# Nanobody mutations at the surface of a Streptomyces heavy-metal-associated domain

The surface covered by the nanobody ran from an acidic helix across a neighbouring strand and took in nearby loops and the N-terminal segment. It belonged to a heavy-metal-associated domain-containing protein from Streptomyces. All structures and binding outcomes described here came from computation, not measurement.

Target sequence: MALFSRKRNTETGPVVVLQVEGMHCSSCGLSIDDELEEVPGIRSAHTDVRSGRSTIRLEEEATVDTDALVAAVRRAGEYTAQPVG

Starting nanobody (VHH) sequence: EVQLVESGGGLVQAGESLRLSCAASGSSDPYYKAGWYRQPPGKQREGVAAIYSDGEIKYAESVKGRFAISKANAKNTVYLQMNSLRPEDTAVYYCKVRVDTYTYWGQGTQVTVSS

Residues were numbered sequentially along each chain, not by an antibody scheme. The target's helix presented L30, D33, D34, E37 and E38, and its strand ran from R43 to T47. Every mutation was made in the binder, on the best design so far, here called the current lead.

## Trial 1: D100H

The CDR3 mutation D100H was predicted to be harmful. Binder D100 had formed a salt bridge with target R43, although it also lay near the like charge of target E59. Histidine only grazed these residues. Losing the bridge probably cost more than was gained by relieving the repulsion, and the starting design remained the current lead.

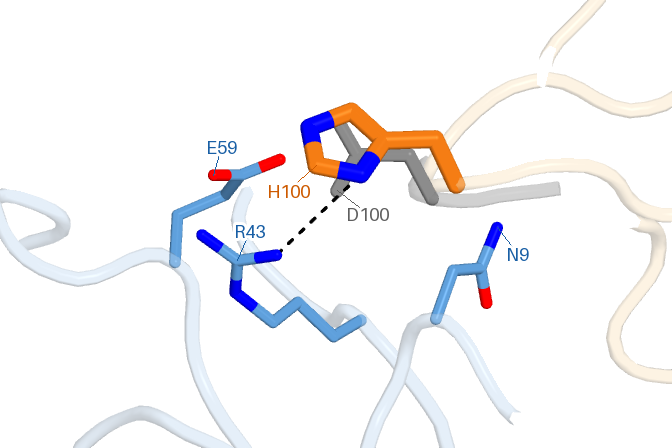
D100H near target N9, R43 and E59, with the old side chain in gray, the new one in orange and target residues in blue. Only one of the repeated predictions is pictured each time, with dashes for its possible hydrogen bonds; a bond that most other predictions lack is treated as absent in the text.

## Trial 2: S28K and Y32R

With S28K and Y32R in CDR1, the nanobody was expected to be a much weaker binder. Binder S28 had hardly reached target M1, whereas Y32 had rested against target T10 and S44. The variant, now carrying long cationic side chains at both sites, had no reliable modelled pose. Neither mutation could be blamed individually, and both were dropped.

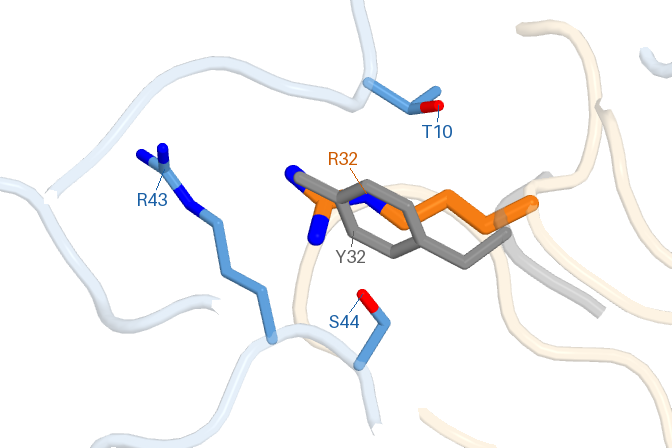
Y32R near target T10, R43 and S44, with the variant laid onto the earlier design's pose.

## Trial 3: D100R

The predicted effect of D100R was negative. Arginine replaced the salt bridge to target R43 with a marginal contact between like charges. Hydrogen bonds from binder E61 to target S26 and from binder R98 to the target R43 backbone also disappeared. Together with D100H, this suggested that an acid suited the position in this pose, and D100 was retained.

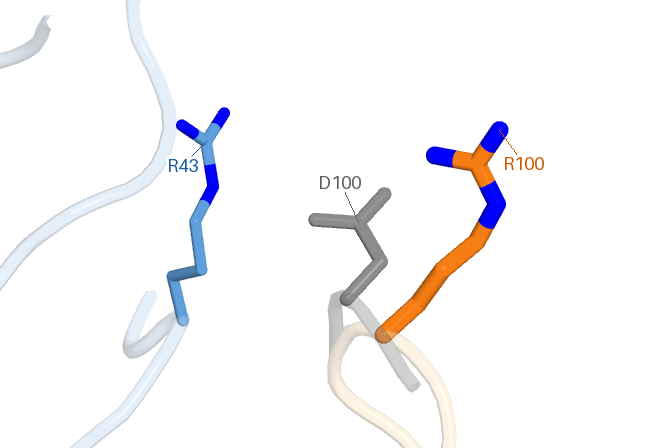
D100R beside target R43.

## Trial 4: R98Y

R98Y, in CDR3, was expected to give a weaker binder. Binder R98 had lain against target E37 and hydrogen-bonded to the backbone of target E37, I42 and R43. A guanidinium group can donate to several carbonyl oxygens at once, which a tyrosine hydroxyl cannot. That may explain why the variant could not be placed with confidence. It was set aside.

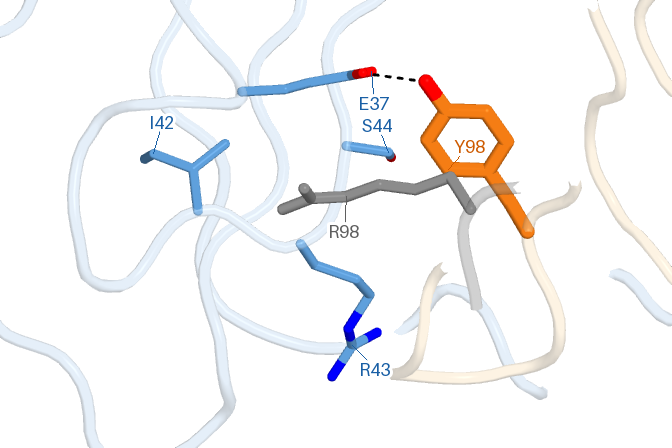
R98Y near target E37, I42, R43 and S44.

## Trial 5: D54Y

D54Y, in CDR2, was predicted to be harmless but of no benefit. The aspartate had only skimmed target K7 and H46, and the tyrosine likewise just brushed H46. Neither side chain appeared to have a real partner in this pose, so the current lead was unchanged.

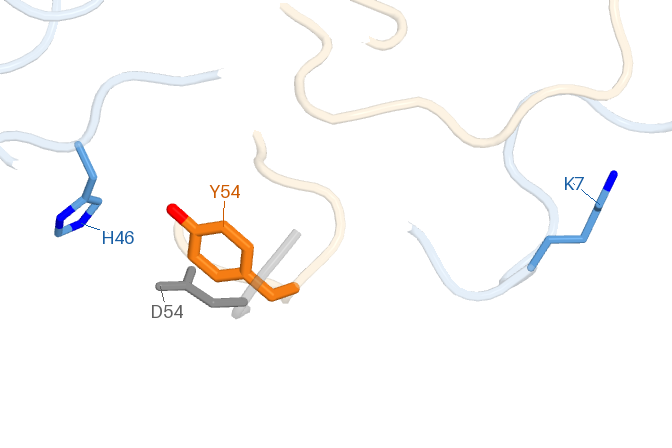
D54Y near target K7 and H46.

## Trial 6: Y32L and R98K

Combining Y32L in CDR1 with R98K in CDR3 had a strongly negative predicted effect. The pair removed the ring that met target T10 and S44 and the guanidinium that held the target backbone, leaving no dependable pose. Lysine kept the charge but offered a more limited hydrogen-bonding geometry. Its share of the loss was not isolated, and the pair was rejected.

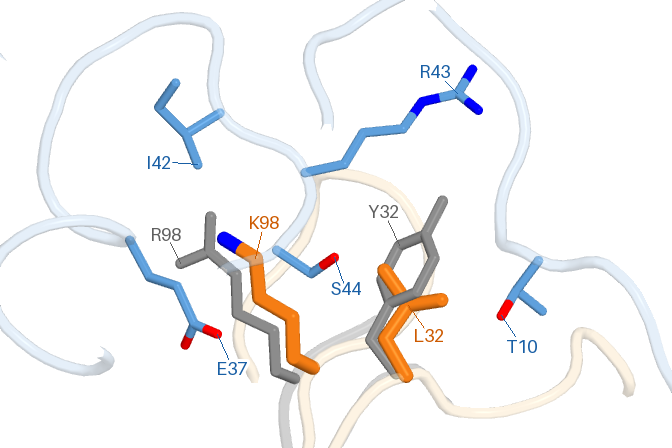
Y32L and R98K with target T10, E37, I42, R43 and S44.

## Trial 7: Y32E and Y52V

Y32E in CDR1 and Y52V in CDR2 were together predicted to be very harmful. Binder Y52 had hydrogen-bonded to target D33 and leaned on target H46, while Y32 covered target T10 and S44. Valine could not supply that hydrogen bond, and glutamate added charge in place of a ring. The pose became too uncertain to apportion the damage, and neither mutation was kept.

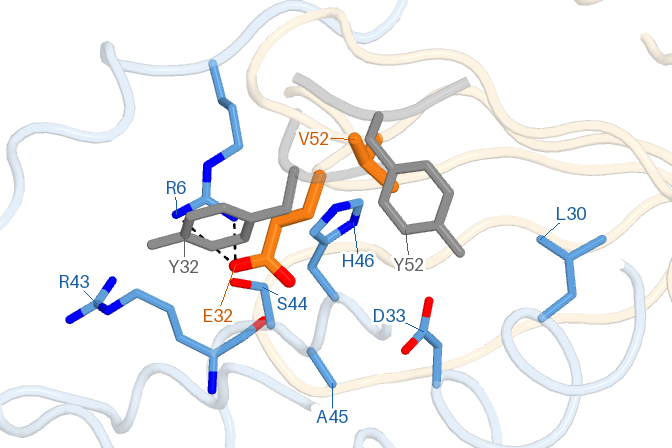
Y32E and Y52V near target D33, R43, S44 and H46.

## Trial 8: S53I

The CDR2 variant S53I was expected to be a stronger binder. Serine had made only glancing contact with target K7 and T10, whereas isoleucine settled against target N9. Contacts with the target's N-terminus also rearranged: binder A24 moved from F4 to L3, and binder K71 met F4 as binder V97 left it. The larger nonpolar side chain plausibly gave this segment more surface to lie against. The variant became the current lead.

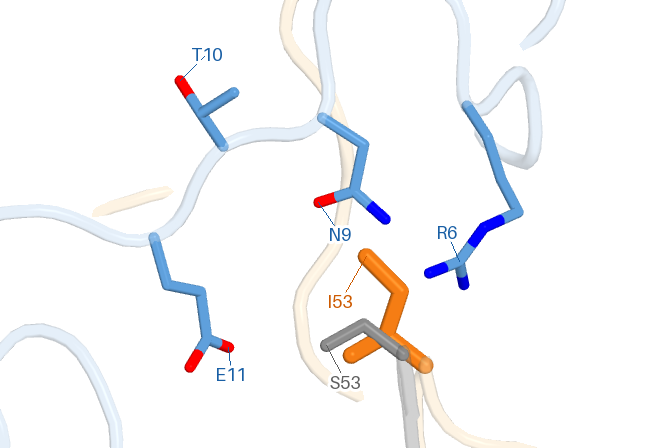
S53I among target R6, N9, T10 and E11.

## Trial 9: Y31I and T101G

The predicted effect of Y31I in CDR1 with T101G in CDR3 was negative. Isoleucine preserved the tyrosine's contacts with target L3 and F4 and added a main-chain hydrogen bond to L3. Glycine, however, largely gave up the threonine's packing against target R43 and E59, and other binder contacts with target M1 and L3 lapsed. Either set of losses could have mattered, and the pair was discarded.

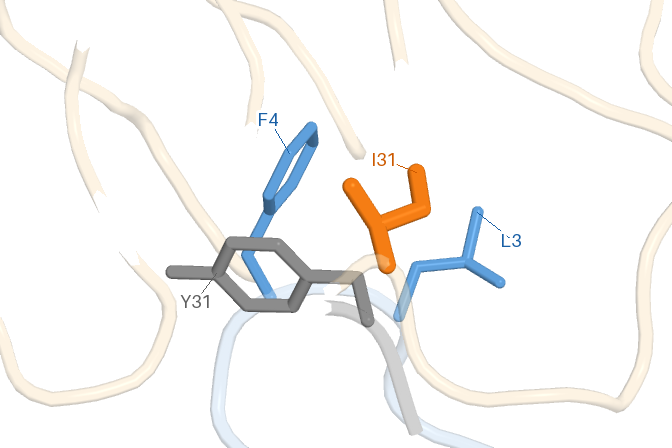
Y31I beside target L3 and F4.

## Trial 10: Y52D and K58N

Y52D and K58N, both in CDR2, were jointly predicted to be helpful. The pose shifted, and binder position 52 left target D33 and H46 to contact and hydrogen-bond with target S44. Binder N58 replaced the lysine's salt bridge to target D33 with a hydrogen bond, kept the links to target L30 and the T47 backbone, and exchanged contact with G29 for H46.

Elsewhere, binder K33 gained a hydrogen bond to the target A45 backbone, and binder Y32 left target S44 and reached E59. The shorter polar side chains may have let the nanobody sit better along the strand, although neither could be credited alone. Both joined S53I in the current lead.

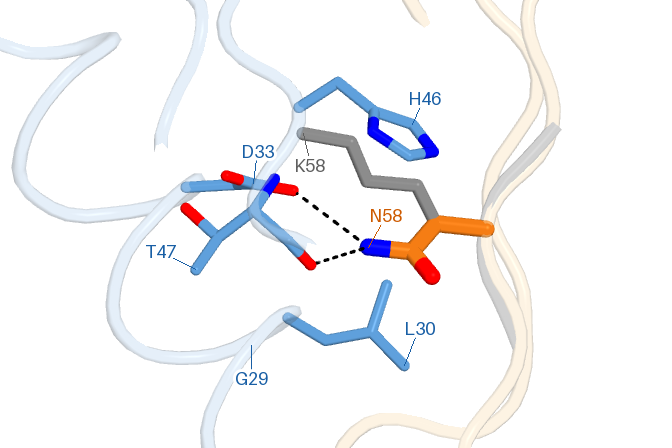
K58N near target G29, L30, D33, H46 and T47, with the old binder laid onto the new pose.

## Trial 11: N58L and R98N

A much weaker binder was expected from N58L in CDR2 combined with R98N in CDR3. Leucine lacked the amide with which N58 could bond to target D33 and the T47 backbone. Asparagine at 98 was probably too short to reach the backbone of target I42 and R43. With both sites altered, no credible pose emerged, and the current lead stood.

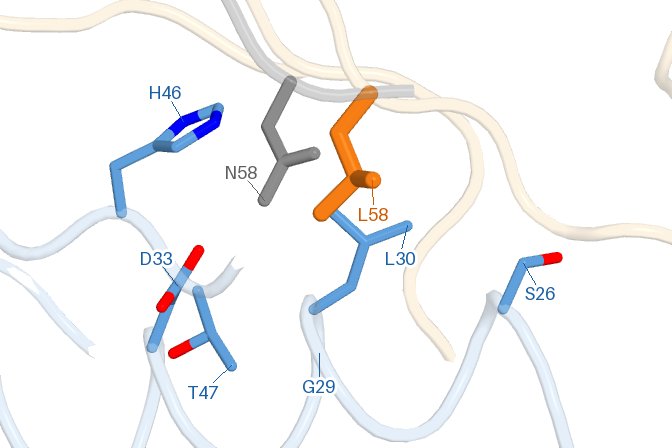
N58L near target L30, D33, H46 and T47.

## Trial 12: I51L

For I51L in CDR2, the predicted effect was neutral. Isoleucine had made no persistent target contact, while leucine touched target F4, as binder Y31 and I53 now also did. These gains were apparently offset by lost contacts, including binder Y32 with target E59 and binder K33 with target E37. I51 was retained.

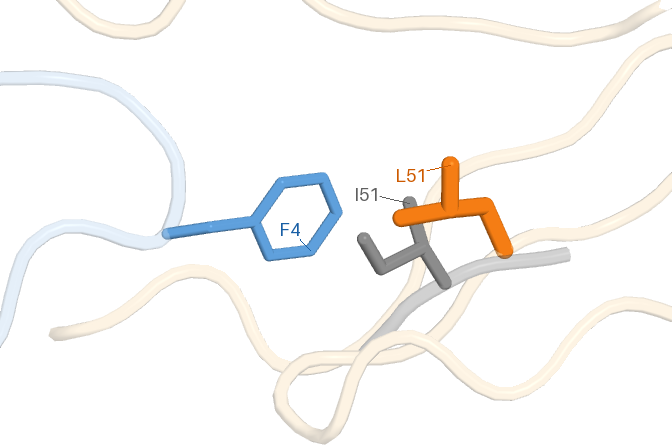
I51L beside target F4.

## Trial 13: Y32N

Y32N was predicted to be harmless, though no improvement. The smaller CDR1 residue still met target R43 but no longer reached E59. As the pose shifted, binder D52 lost its hydrogen bond to target S44, while the backbones of binder Y59 and E61 bonded to target S26 and S27, respectively. A ring at 32 thus seemed dispensable in this background, but the current lead kept its tyrosine.

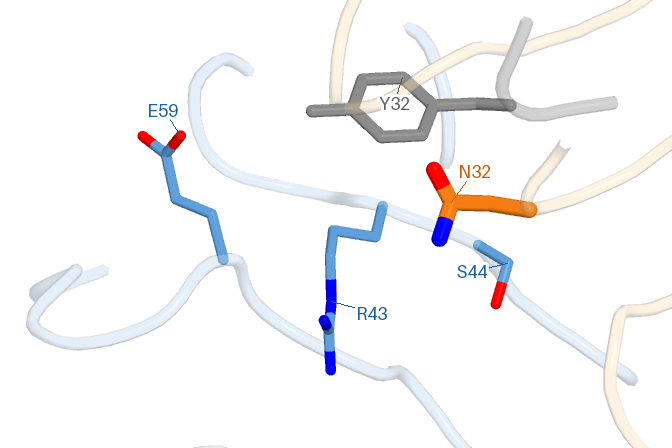
Y32N near target R43, S44 and E59.

## Trial 14: R98V and T103V

The CDR3 pair R98V and T103V was predicted to be severely harmful. Valine at 98 touched target R43 but made none of the arginine's hydrogen bonds to the target backbone. Position 103 stayed at the fringe of target E38, and binder D52 lost its bond to target S44. The arginine was the likelier cause, given R98Y, although the pair did not isolate it. Neither mutation was carried forward.

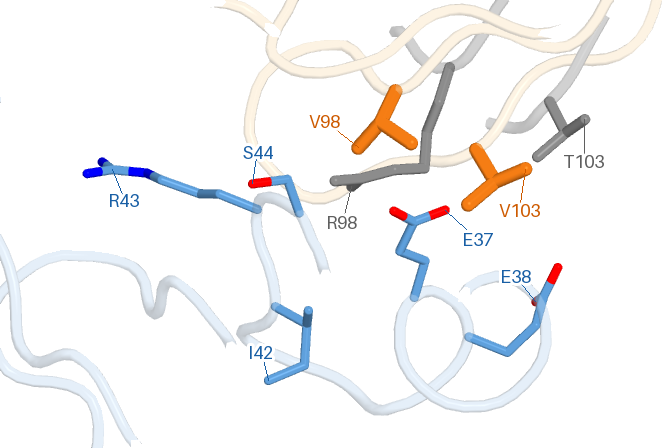
R98V and T103V near target E37, E38, I42, R43 and S44.

## Trial 15: N58Q

N58Q had a large negative predicted effect. Glutamine preserved the contact with target L30 and the hydrogen bond to the target T47 backbone, but lost both D33 and H46. Binder K33 also stopped packing against target E37. Because the amide was unchanged, the extra methylene probably spoiled a close fit between helix and strand. N58 stayed.

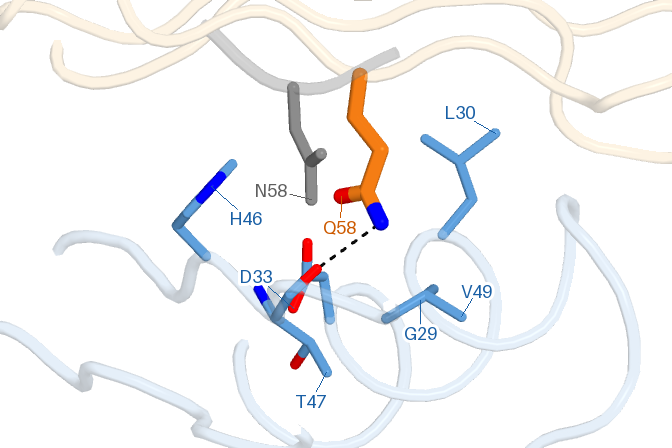
N58Q near target L30, D33, H46 and T47.

## Trial 16: R98M

R98M was expected to make the nanobody a far weaker binder. Methionine offered a long, flexible chain that might have lain along target E37, but it had no charge and no donors for the backbone of target I42 and R43. No trustworthy pose was found. Length alone appeared insufficient, and the arginine was kept.

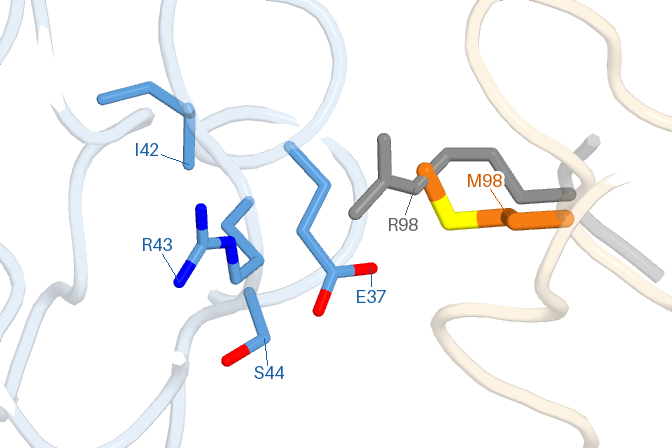
R98M near target E37, I42, R43 and S44.

## Trial 17: Y31R and R98S

The predicted effect of Y31R in CDR1 with R98S in CDR3 was strongly negative. Binder Y31 had no stable target contact in the current lead, whereas serine at 98 was too short to reproduce the arginine's backbone bonds. The variant's placement was unresolved. The result matched the other replacements of R98, though a contribution from Y31R could not be excluded, and both were dropped.

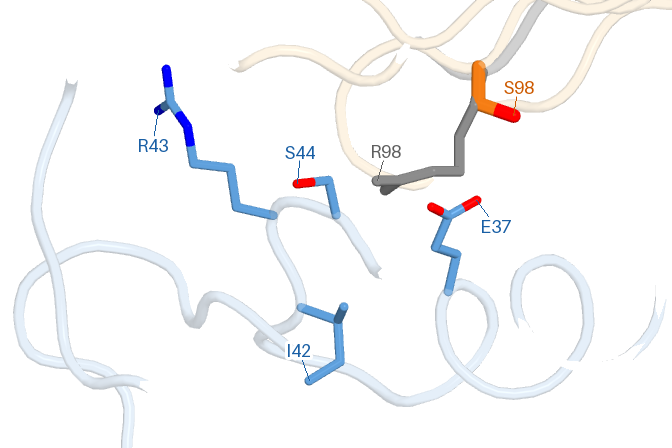
R98S near target E37, I42, R43 and S44, with the variant laid onto the earlier design's pose.

## Trial 18: D54Y

On the current lead, D54Y was predicted to be helpful. In this pose, binder D54 had formed a salt bridge with target R43. Tyrosine instead hydrogen-bonded to R43 and lay against both R43 and R57, while binder R98 regained its bond to the target E37 backbone. Aromatic rings pair well with arginine, and the altered pose probably supplied the partners that were absent in trial 5. The mutation was adopted.

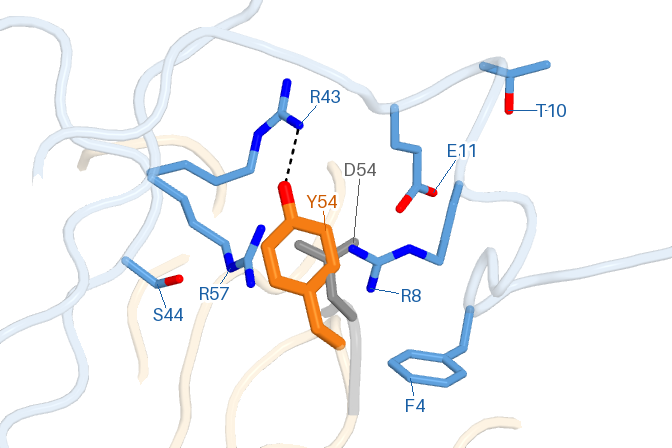
D54Y near target F4, R43, S44 and R57.

## The resulting design and the target's preferences

The best design carried Y52D, S53I, D54Y and K58N. It was expected to be a much stronger binder than the starting nanobody, and its interface was modelled with confidence.

Final sequence: EVQLVESGGGLVQAGESLRLSCAASGSSDPYYKAGWYRQPPGKQREGVAAIDIYGEINYAESVKGRFAISKANAKNTVYLQMNSLRPEDTAVYYCKVRVDTYTYWGQGTQVTVSS

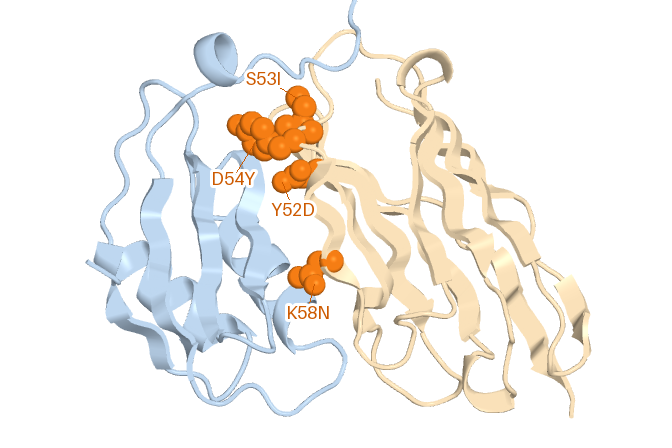
The whole final complex, with the target in pale blue, the binder in pale orange and side chains that differ from the start as orange spheres.

The predictions most consistently favored arginine at binder position 98, donating hydrogen bonds to the backbone of target E37, I42 and R43. Every variant lacking it fared worse. The acidic helix was met by positive charges and donors: binder K33 paired with target D33 and E37, and binder K96 and Y37 with target D34, although these binder positions were never varied.

In CDR2, the predictions favored short polar residues at 52 and 58 as a pair, with aspartate facing target S44 and asparagine fitted against target L30, H46 and the T47 backbone. They also favored isoleucine at 53, which ended up against target F4, and tyrosine at 54 once it could reach target R43 and R57. Binder positions 32 and 51 tolerated asparagine and leucine, respectively.

The changes to avoid, by these predictions, were replacing R98, lengthening N58 to glutamine, and putting histidine or arginine at 100. That last preference was tested only in the starting pose, and in the final model D100 no longer formed its salt bridge with target R43.